Target, a STAS/SEC14 domain-containing protein from Sphingomonadaceae: MIELKIDEPTGIIKAVGTGRWSIADVDAFFDKLEPIVANFRASGRPIRFLSDVTGADIQSPEVEARINAHSLQLHQPGDRSAVVVKNILHKAHARDAAVSPQAALFCSYSAAQTWLLAHDYKISA

Starting binder, a 64-residue minibinder: MSKLSYKQLMDVLKEEPDPYGVFVELARIFVKQNGLGEKALNYFKRLGKIKEEEHKKKIKKLLN

Modelled complex:
């Protein structure tokens, strides 16, 4: 199961993923997400996405690849995406599998929120 | 526009098991926002490195 909501006070688009997912689950989730992101972009609102998957299993390689394909198509420079995983082993798996390589990985939900809301002063090389 | 507080920065270091890259990124933002210099940034980088070494030790134990 993958749920989606907008946290209006912060402007963070939040997802909660639990269990094991099918390709159809992933496609349905992104079908819901895409118009929300389009509306944010049309309104000049920054994209700040937080995915809490602490209750999710490690997904099949096929599901991981499908998530990655959707994420790459949707991502634009300046977007911030954070994924909160169950523990350091899940974090290592996600890093090794290059799942959502444009996303920052966290074990702490609070750290993810801090990162999403921090004003970016970083100078590009 | 949200300004990063010292408490928020240090909470990331405390709570995230392998914080190094994210922590350093946030430290750069904090240093810039507060008009601090290279010495302050280097201090935060050292804190991040200490945490990274703790993480490596934990990973070694899990693999044994």
């Amino acid at each position: 199961m993958i749920e989606l909501k907008i946290d209006e006070p912060t402007g963070i688009i939040k997802a909660v993923g639990t269990g094991r997912w099918s390709i159809a689950d992933v496609d349905a989730f992104f079908d819901k997400l895409e118009p929300i992101v389009a509306n944010f972009r049309a309104s000049g609102r920054p994209i700040r996405f937080l995915s809490d998957v602490t209750g999710a299993d490690i997904q099949s390689p096929e599901v991981e690849a499908r998530i990655n394909a959707h994420s790459l198509q949707l991502h634009q420079p300046g977007d911030r995406s954070a994924v909160v995983v169950k523990n350091i082993l899940h974090k290592a798996h996600a890093r090794d599998a290059a799942v959502s390589p444009q996303a920052a990985l966290f074990c702490s939900y609070s750290a993810a929120q801090t990162w999403l809301l921090a004003h970016d002063y970083k100078i590009s090389a | 526009m949200s300004k990063l507080s010292y408490k928020q920065l240090m909470d990331v270091l405390k709570e995230e098991p392998d914080p190094y890259g994210v922590f350093v990124e946030l430290a750069r933002i904090f240093v810039k926002q507060n008009g601090l210099g290279e010495k302050a940034l280097n201090y935060f980088k050292r804190l991040g490195k200490i945490k990274e070494e703790e993480h490596k030790k934990k990973i070694k134990k899990l693999l044994n």

Every structure and every outcome below was computed; no experiment stands behind any of them.

The starting binder was a small helical protein modelled against a surface of mixed character. One part of the target was greasy and aromatic, with Phe106, Ala111, Thr114 and Trp115. Beside it lay a basic patch, Lys91 and Arg95, and a polar stretch around Ser108. Ile88 formed a separate greasy spot. The binder's Val12, Val22 and Leu26 faced the aromatic part, its loop acids Glu16 and Asp18 paired with the basic patch, and its third helix rested on Ile88. Each variant below was built on the current lead, which at first was this starting design.

## Variant 1: L26R and I59L

Leu26, on the binder's second helix, lay against the target's Trp115. Ile59, on the third helix, covered Ile88. L26R and I59L, when placed in the current lead, were predicted to shift binding strongly in the unfavorable direction, so the starting design stayed in front. The model settled on no trustworthy placement for either new side chain. A likely factor is Arg26, which would bring a charge to a greasy contact, though the pair was never separated.

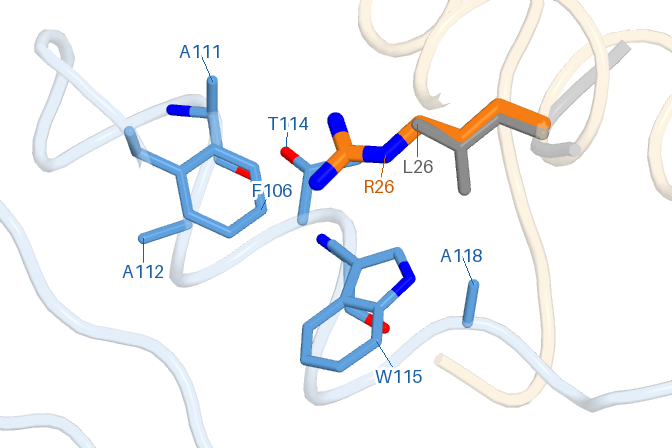
L26R laid onto the earlier design's pose near target residues Trp115, Thr114 and Ala118, with the old side chain gray, the new one orange and the target blue. Throughout, dashed lines are the polar contacts of just the one model drawn; the text follows the consensus of the predictions, so the two can differ.

## Variant 2: D11Q and P19Q

Asp11, on the first helix, and Pro19, in the loop before the second, had no steady contact with the target. The binder was altered by D11Q and P19Q, and its grip on the target was thereby predicted to be much tighter. This variant became the current lead. Gln11 still touched nothing, but the side chain of Gln19 hydrogen-bonded to the backbone of the target's Leu105, and the binder's Asp18 now bridged to Lys91 as well as Arg95. The new polar side chain at 19 probably helped, since proline's has nothing to hydrogen-bond with.

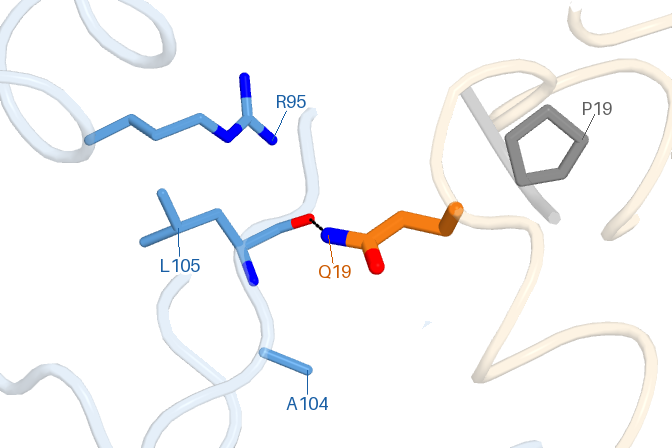
P19Q near target residues Leu105, Ala104 and Arg95, with the old binder laid onto the new pose.

## Variant 3: D18N and L26M

Asp18, in the loop, held salt bridges to the target's Lys91 and Arg95, and Leu26 rested on Trp115. Entry D18N with L26M, predicted effect: strongly unfavorable for binding. The lead was unchanged. Neither new residue could be placed reliably. Asparagine has no charge to offer the two basic residues, which may explain part of the loss; what methionine contributed cannot be told apart.

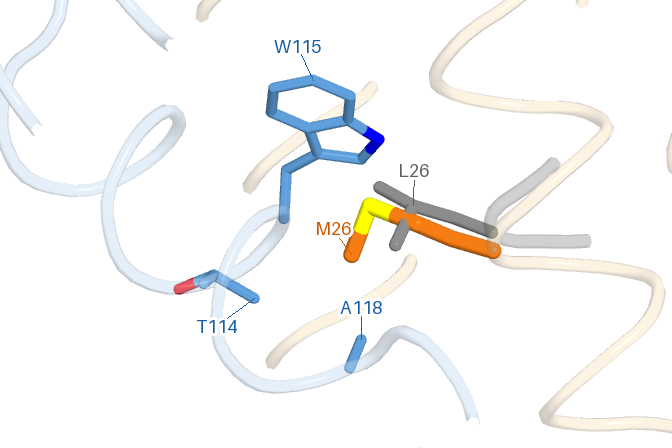
L26M near target residues Trp115, Thr114 and Ala118.

## Variant 4: M1F and E15L

Met1, at the start of the chain, sat against the target's Tyr121. Glu15, on the first helix, both touched Ser108 and hydrogen-bonded to it. M1F and E15L, when placed in the current lead, were predicted to leave binding about where it was, and the lead was kept. Phe1 moved over to His119, while Leu15 still touched Ser108 without the hydrogen bond. That bond may therefore have mattered little, unless the two mutations offset each other.

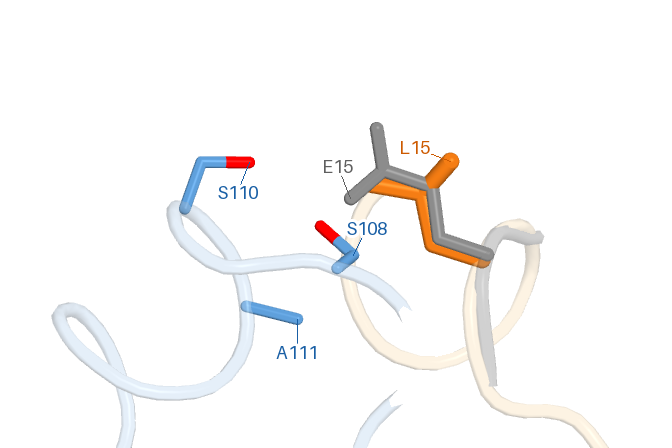
E15L near target residues Ser108, Ser110 and Ala111.

## Variant 5: Q8L and V12E

Both residues sat on the first helix. Gln8 only grazed the target's Thr114, while Val12 nestled against Ala111 and Thr114. The binder was altered by Q8L and V12E, and its grip on the target was thereby predicted to be much looser. The lead stood. No dependable position emerged for either side chain. A charged glutamate suits the small, greasy Ala111 poorly, which is a plausible reason, although Q8L may have contributed.

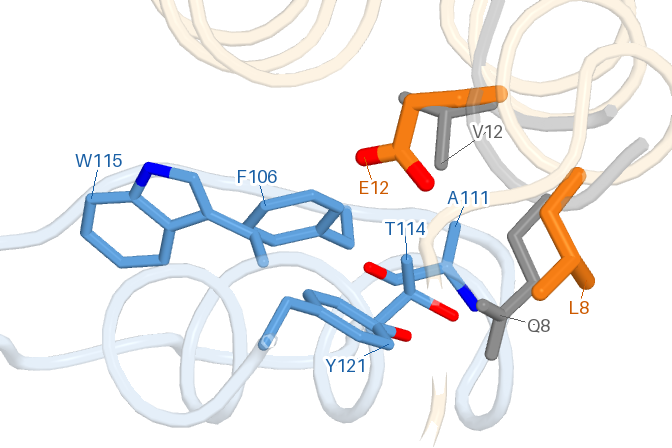
V12E and Q8L near target residues Ala111, Thr114 and Tyr121.

## Variant 6: E16F and Q19Y

Glu16, in the loop, was a busy residue: it bridged to the target's Lys91, touched Phe106 and Ala111, and hydrogen-bonded through its side chain to the backbone of Cys107 and Ser108. Gln19 held the backbone of Leu105. Entry E16F with Q19Y, predicted effect: strongly unfavorable for binding. The lead carried on unchanged. The model gave no reliable view of either aromatic ring. Phenylalanine can neither pair with Lys91 nor make those hydrogen bonds, a probable cost.

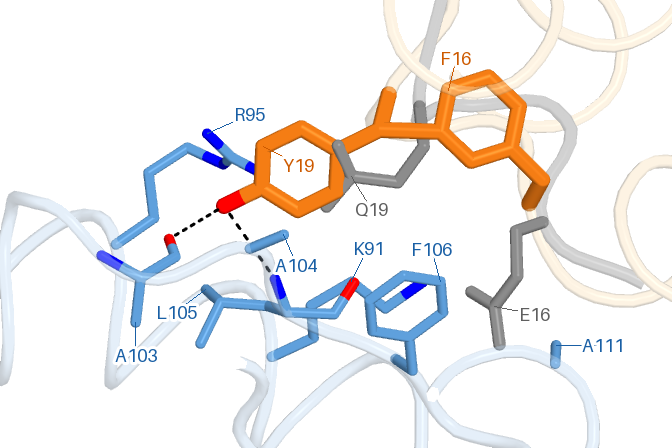
E16F and Q19Y near target residues Lys91, Leu105 and Phe106.

## Variant 7: E25S and L26H

On the second helix, Glu25 made a salt bridge to the target's Arg80 and a hydrogen bond to Trp115, next to Leu26's own contact with Trp115. E25S and L26H, when placed in the current lead, were predicted to shift binding far in the unfavorable direction, and the lead was retained. Where the new side chains would sit remained unclear. Serine carries no charge for Arg80, and histidine is more polar than leucine; either change could have hurt.

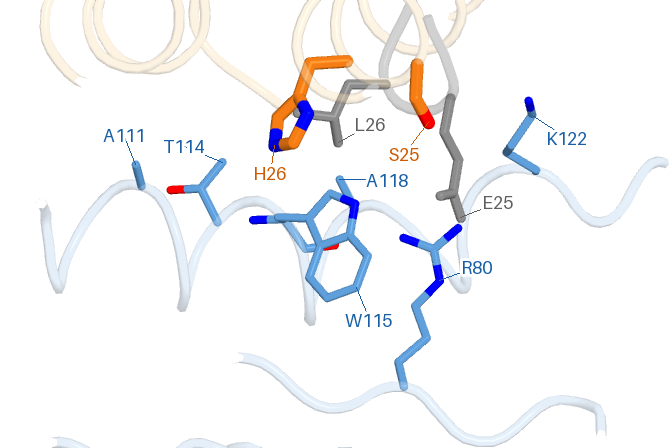
E25S and L26H near target residues Arg80, Trp115 and Ala118.

## Variant 8: D18E and I59H

Asp18 paired with both Lys91 and Arg95 of the target, and Ile59 covered Ile88. The binder was altered by D18E and I59H, and its grip on the target was thereby predicted to be much weaker. The lead was not replaced. Glu18 kept its bridge to Lys91 but lost the one to Arg95, and His59 had no steady contact at all. The more polar histidine probably suited Ile88 less well, but the two losses came together.

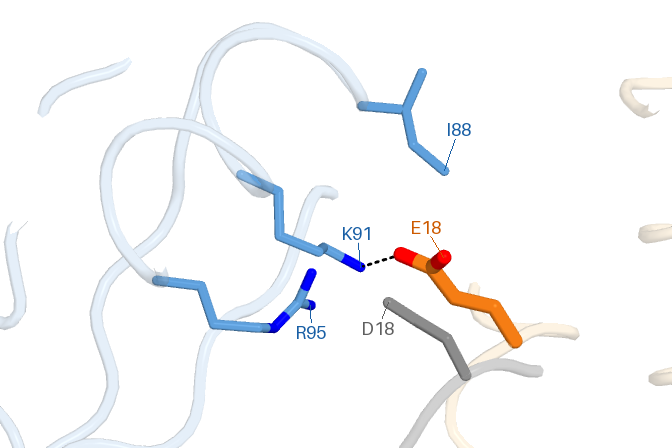
D18E near target residues Lys91, Arg95 and Ile88.

## Variant 9: E15M and E16Q

Glu15 hydrogen-bonded to the target's Ser108, and its neighbor Glu16 bridged to Lys91 while holding the backbone of Cys107 and Ser108. Entry E15M with E16Q, predicted effect: strongly unfavorable for binding. The same lead went forward. Neither replacement had a position worth reading. Glutamine is polar but uncharged, so the lost attraction to Lys91 is a reasonable suspect.

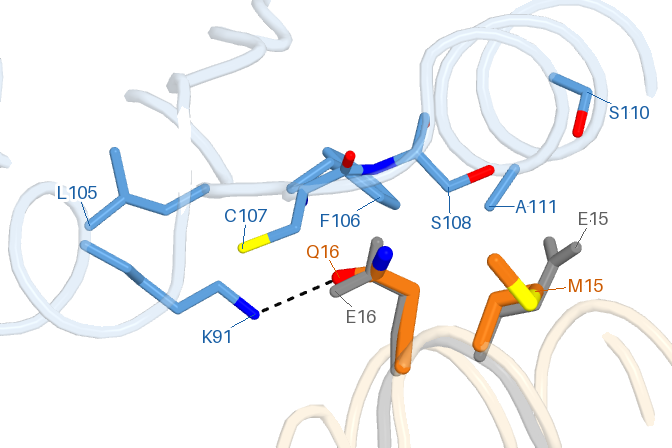
E15M and E16Q near target residues Lys91, Cys107 and Ser108.

## Variant 10: E25Q and L26Q

Glu25's partners were the target's Arg80 and Trp115, and Leu26's was Trp115. E25Q and L26Q, when placed in the current lead, were predicted to shift binding heavily in the unfavorable direction. The lead held. The modelled positions of both glutamines were too uncertain to interpret. Removing a charge near Arg80 and putting a polar group against Trp115 are both plausible costs, and this pairing cannot rank them.

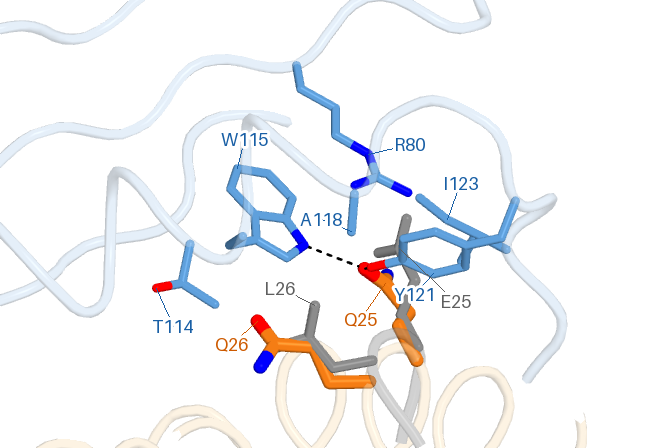
E25Q and L26Q near target residues Arg80, Trp115 and Ala118.

## Variant 11: E15K and E16D

Glu15 touched and hydrogen-bonded to the target's Ser108, and Glu16 joined Lys91 to the backbone of Cys107 and Ser108. The binder was altered by E15K and E16D, and its grip on the target was thereby predicted to be much firmer. This variant became the current lead. Lys15 kept only its touch on Ser108. Asp16 kept the salt bridge and both hydrogen bonds, and met Cys107 in place of Ala111. Elsewhere, Met1 reached Asp120, Leu4 reached Tyr121 and Gln8 hydrogen-bonded to Tyr121. Those additions may account for some of the gain, but the contacts do not show which mutation mattered.

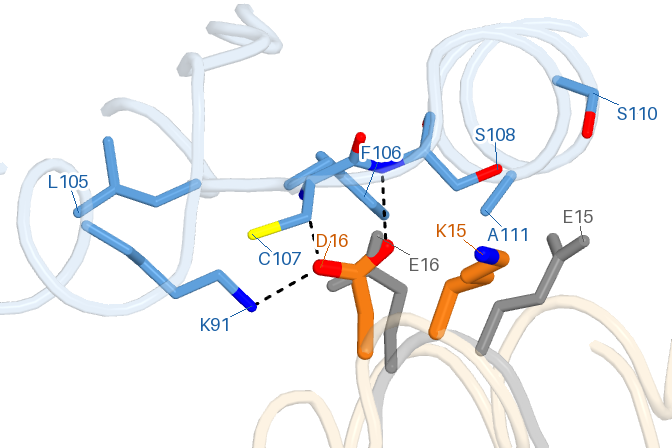
E15K and E16D near target residues Lys91, Cys107 and Ser108.

## Variant 12: D16F and L63E

Asp16 now held the target's Lys91 and the backbone of Cys107 and Ser108. Leu63, near the end of the third helix, just brushed Leu89. Entry D16F with L63E, predicted effect: strongly unfavorable for binding. The lead remained in place. Neither new residue was placed with confidence. As with the earlier phenylalanine here, losing the negative charge beside Lys91 probably hurt, though L63E could have added to it.

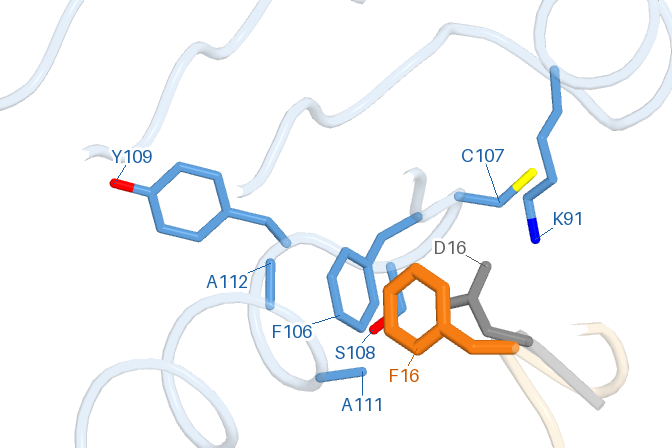
D16F laid onto the earlier design's pose near target residues Lys91, Phe106 and Cys107.

## Variant 13: S2K and V22A

Ser2 skimmed the target's Tyr121 and Ser124, while Val22, on the second helix, sat against Phe106 and Trp115. S2K and V22A, when placed in the current lead, were predicted to shift binding sharply in the unfavorable direction, and the lead did not change. The new contacts could not be read. Alanine is smaller than valine and would probably cover the two aromatic residues less fully.

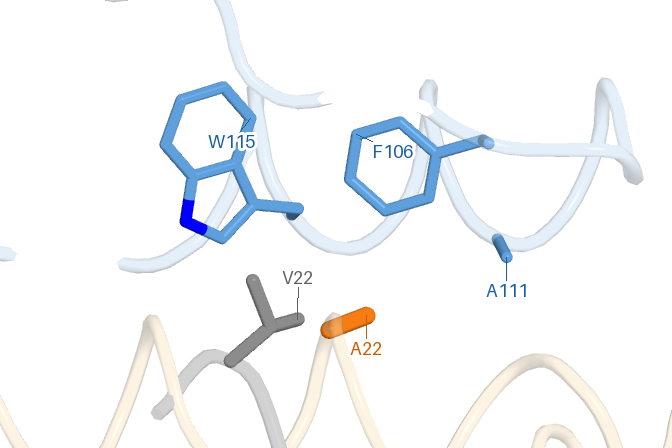
V22A near target residues Phe106, Trp115 and Ala111.

## Variant 14: D16E and L62I

D16E restored the original residue at 16, where Asp16 was bridging to the target's Lys91. Leu62, on the third helix, rested on Ile88. The binder was altered by D16E and L62I, and its grip on the target was thereby predicted to be much poorer. The lead stayed with aspartate. Glu16 kept the bridge and both backbone hydrogen bonds, but Ile62 hardly met Ile88, and contacts from Met1, Gln8 and Leu26 disappeared. The direct contacts at 16 do not explain so large a drop.

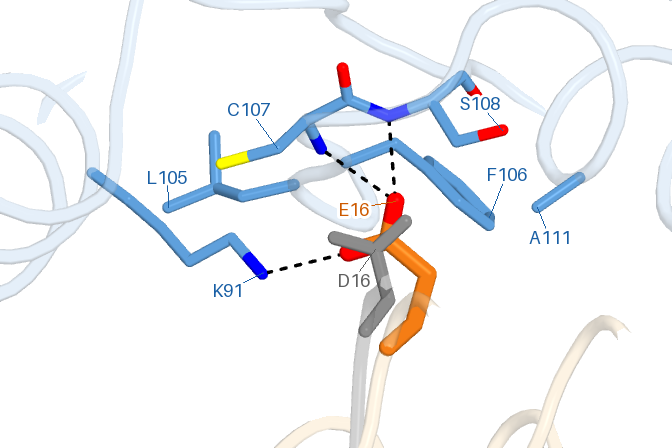
D16E near target residues Lys91, Cys107 and Ser108.

## Variant 15: V22A and N42E

Val22 again faced the target's Phe106 and Trp115; Asn42, on the third helix, had no steady target contact. Entry V22A with N42E, predicted effect: strongly unfavorable for binding. The lead was carried on as before. Again the model offered no firm placement. With a different partner from last time, V22A looks the likelier source of the loss, consistent with alanine's smaller size.

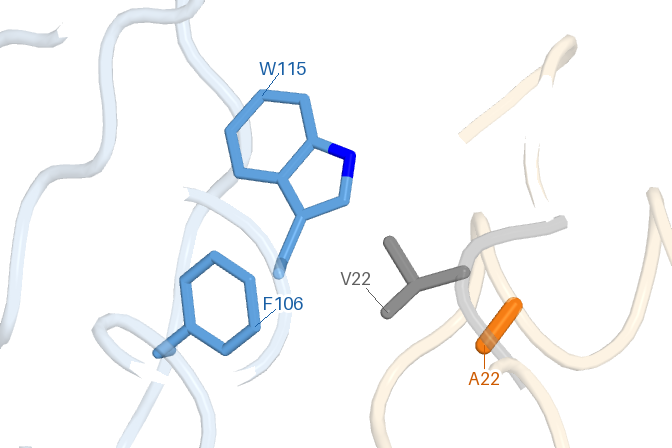
V22A near target residues Phe106 and Trp115.

## Variant 16: L4M and Y6F

Leu4, near the start of the chain, lay against the target's Tyr121, while Tyr6, on the first helix, had no steady contact. L4M and Y6F, when placed in the current lead, were predicted to shift binding favorably, by a clear but not large step. This variant became the current lead. Met4 touched Thr114 as well as Tyr121, and Phe6 still touched nothing. Methionine's longer side chain may explain the extra reach, though Y6F cannot be ruled out as a contributor.

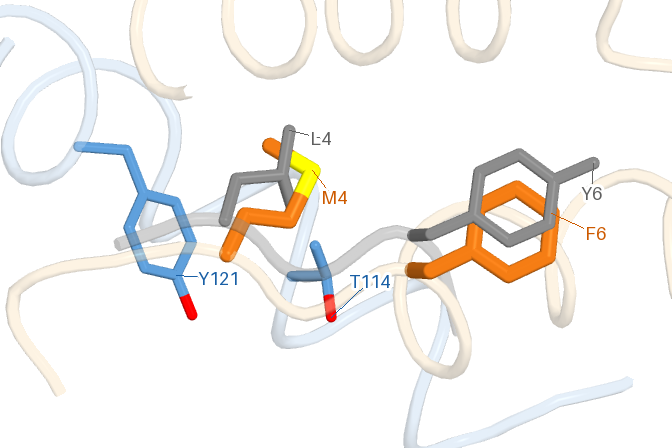
L4M and Y6F near target residues Thr114 and Tyr121.

## Variant 17: M4I and K58L

Met4 spanned the target's Thr114 and Tyr121, and Lys58, on the third helix, had no steady contact. The binder was altered by M4I and K58L, and its grip on the target was thereby predicted to be far less secure. The lead survived. Ile4 only grazed Thr114 and Leu58 only grazed Ile88, while Gln8 and Gln33 lost their hydrogen bonds to Tyr121. Isoleucine's shorter reach is one possible reason, but K58L was not tested apart.

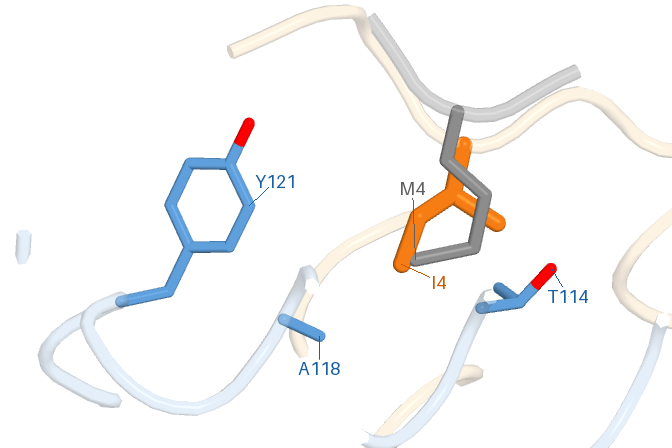
M4I near target residues Thr114, Tyr121 and Ala118.

## Variant 18: D18E and L62K

Asp18 bridged to the target's Lys91 and Arg95, and Leu62 covered Ile88 and Leu89. Entry D18E with L62K, predicted effect: strongly unfavorable for binding. The lead was left as it stood. Glu18 again held Lys91 but not Arg95, and Lys62 made only slight contact with Ile88. A charged lysine is a poor match for that greasy pair, so both positions may have cost something.

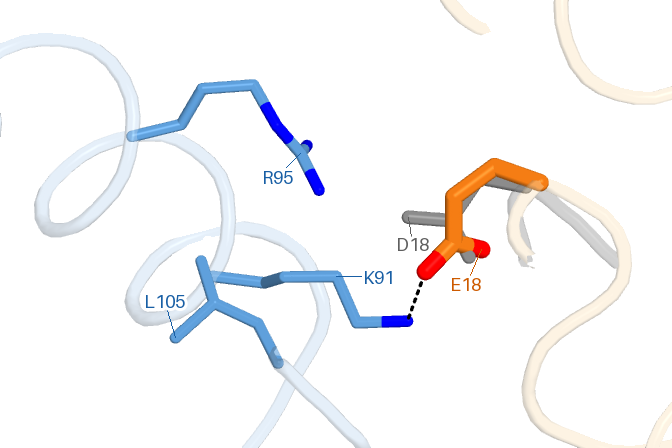
D18E near target residues Lys91, Arg95 and Leu105.

## The best design overall

The best design was the variant that introduced L4M and Y6F, which also carried D11Q, P19Q, E15K and E16D. It was predicted to bind far better than the starting binder.

Final binder: MSKMSFKQLMQVLKKDPDQYGVFVELARIFVKQNGLGEKALNYFKRLGKIKEEEHKKKIKKLLN

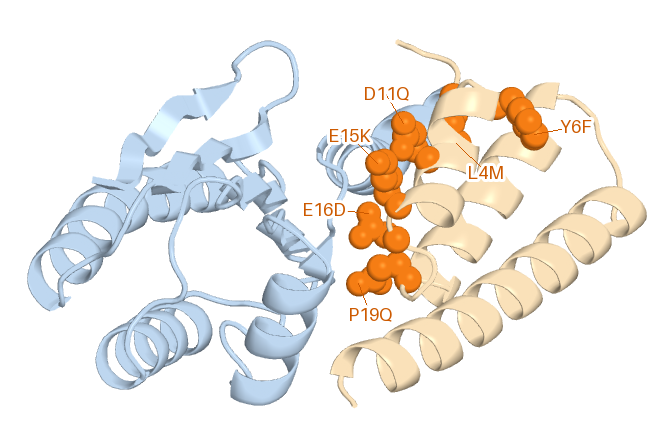
The whole final complex, with the target pale blue, the binder pale orange and the side chains that differ from the start shown as orange spheres.

## What this target wants from a binder

The predictions favor a negative charge at binder positions 16 and 18, facing the target's Lys91 and Arg95. Aspartate was the choice at both: glutamate at either position appeared in losing variants, but always beside another mutation, so that preference is likely rather than settled. Uncharged replacements fared poorly too. Glu25, near Arg80 and Trp115, is also best kept, though it was only ever changed together with Leu26.

The aromatic part of the target calls for greasy side chains of adequate size. Val22 is the best supported, since alanine lost with two different partners. Leu26 looks equally sensitive: arginine, methionine, histidine and glutamine all came with large predicted losses, but never alone. Val12 is best left greasy, and methionine is favored at position 4, where it reaches Thr114 and Tyr121.

Ile59 and Leu62 suit the greasy spot at Ile88, and polar or charged replacements there are best avoided. Gln19 is worth keeping for its hydrogen bond to the backbone of Leu105. Position 15 seems more forgiving, as both leucine and lysine appeared in variants that held or gained ground.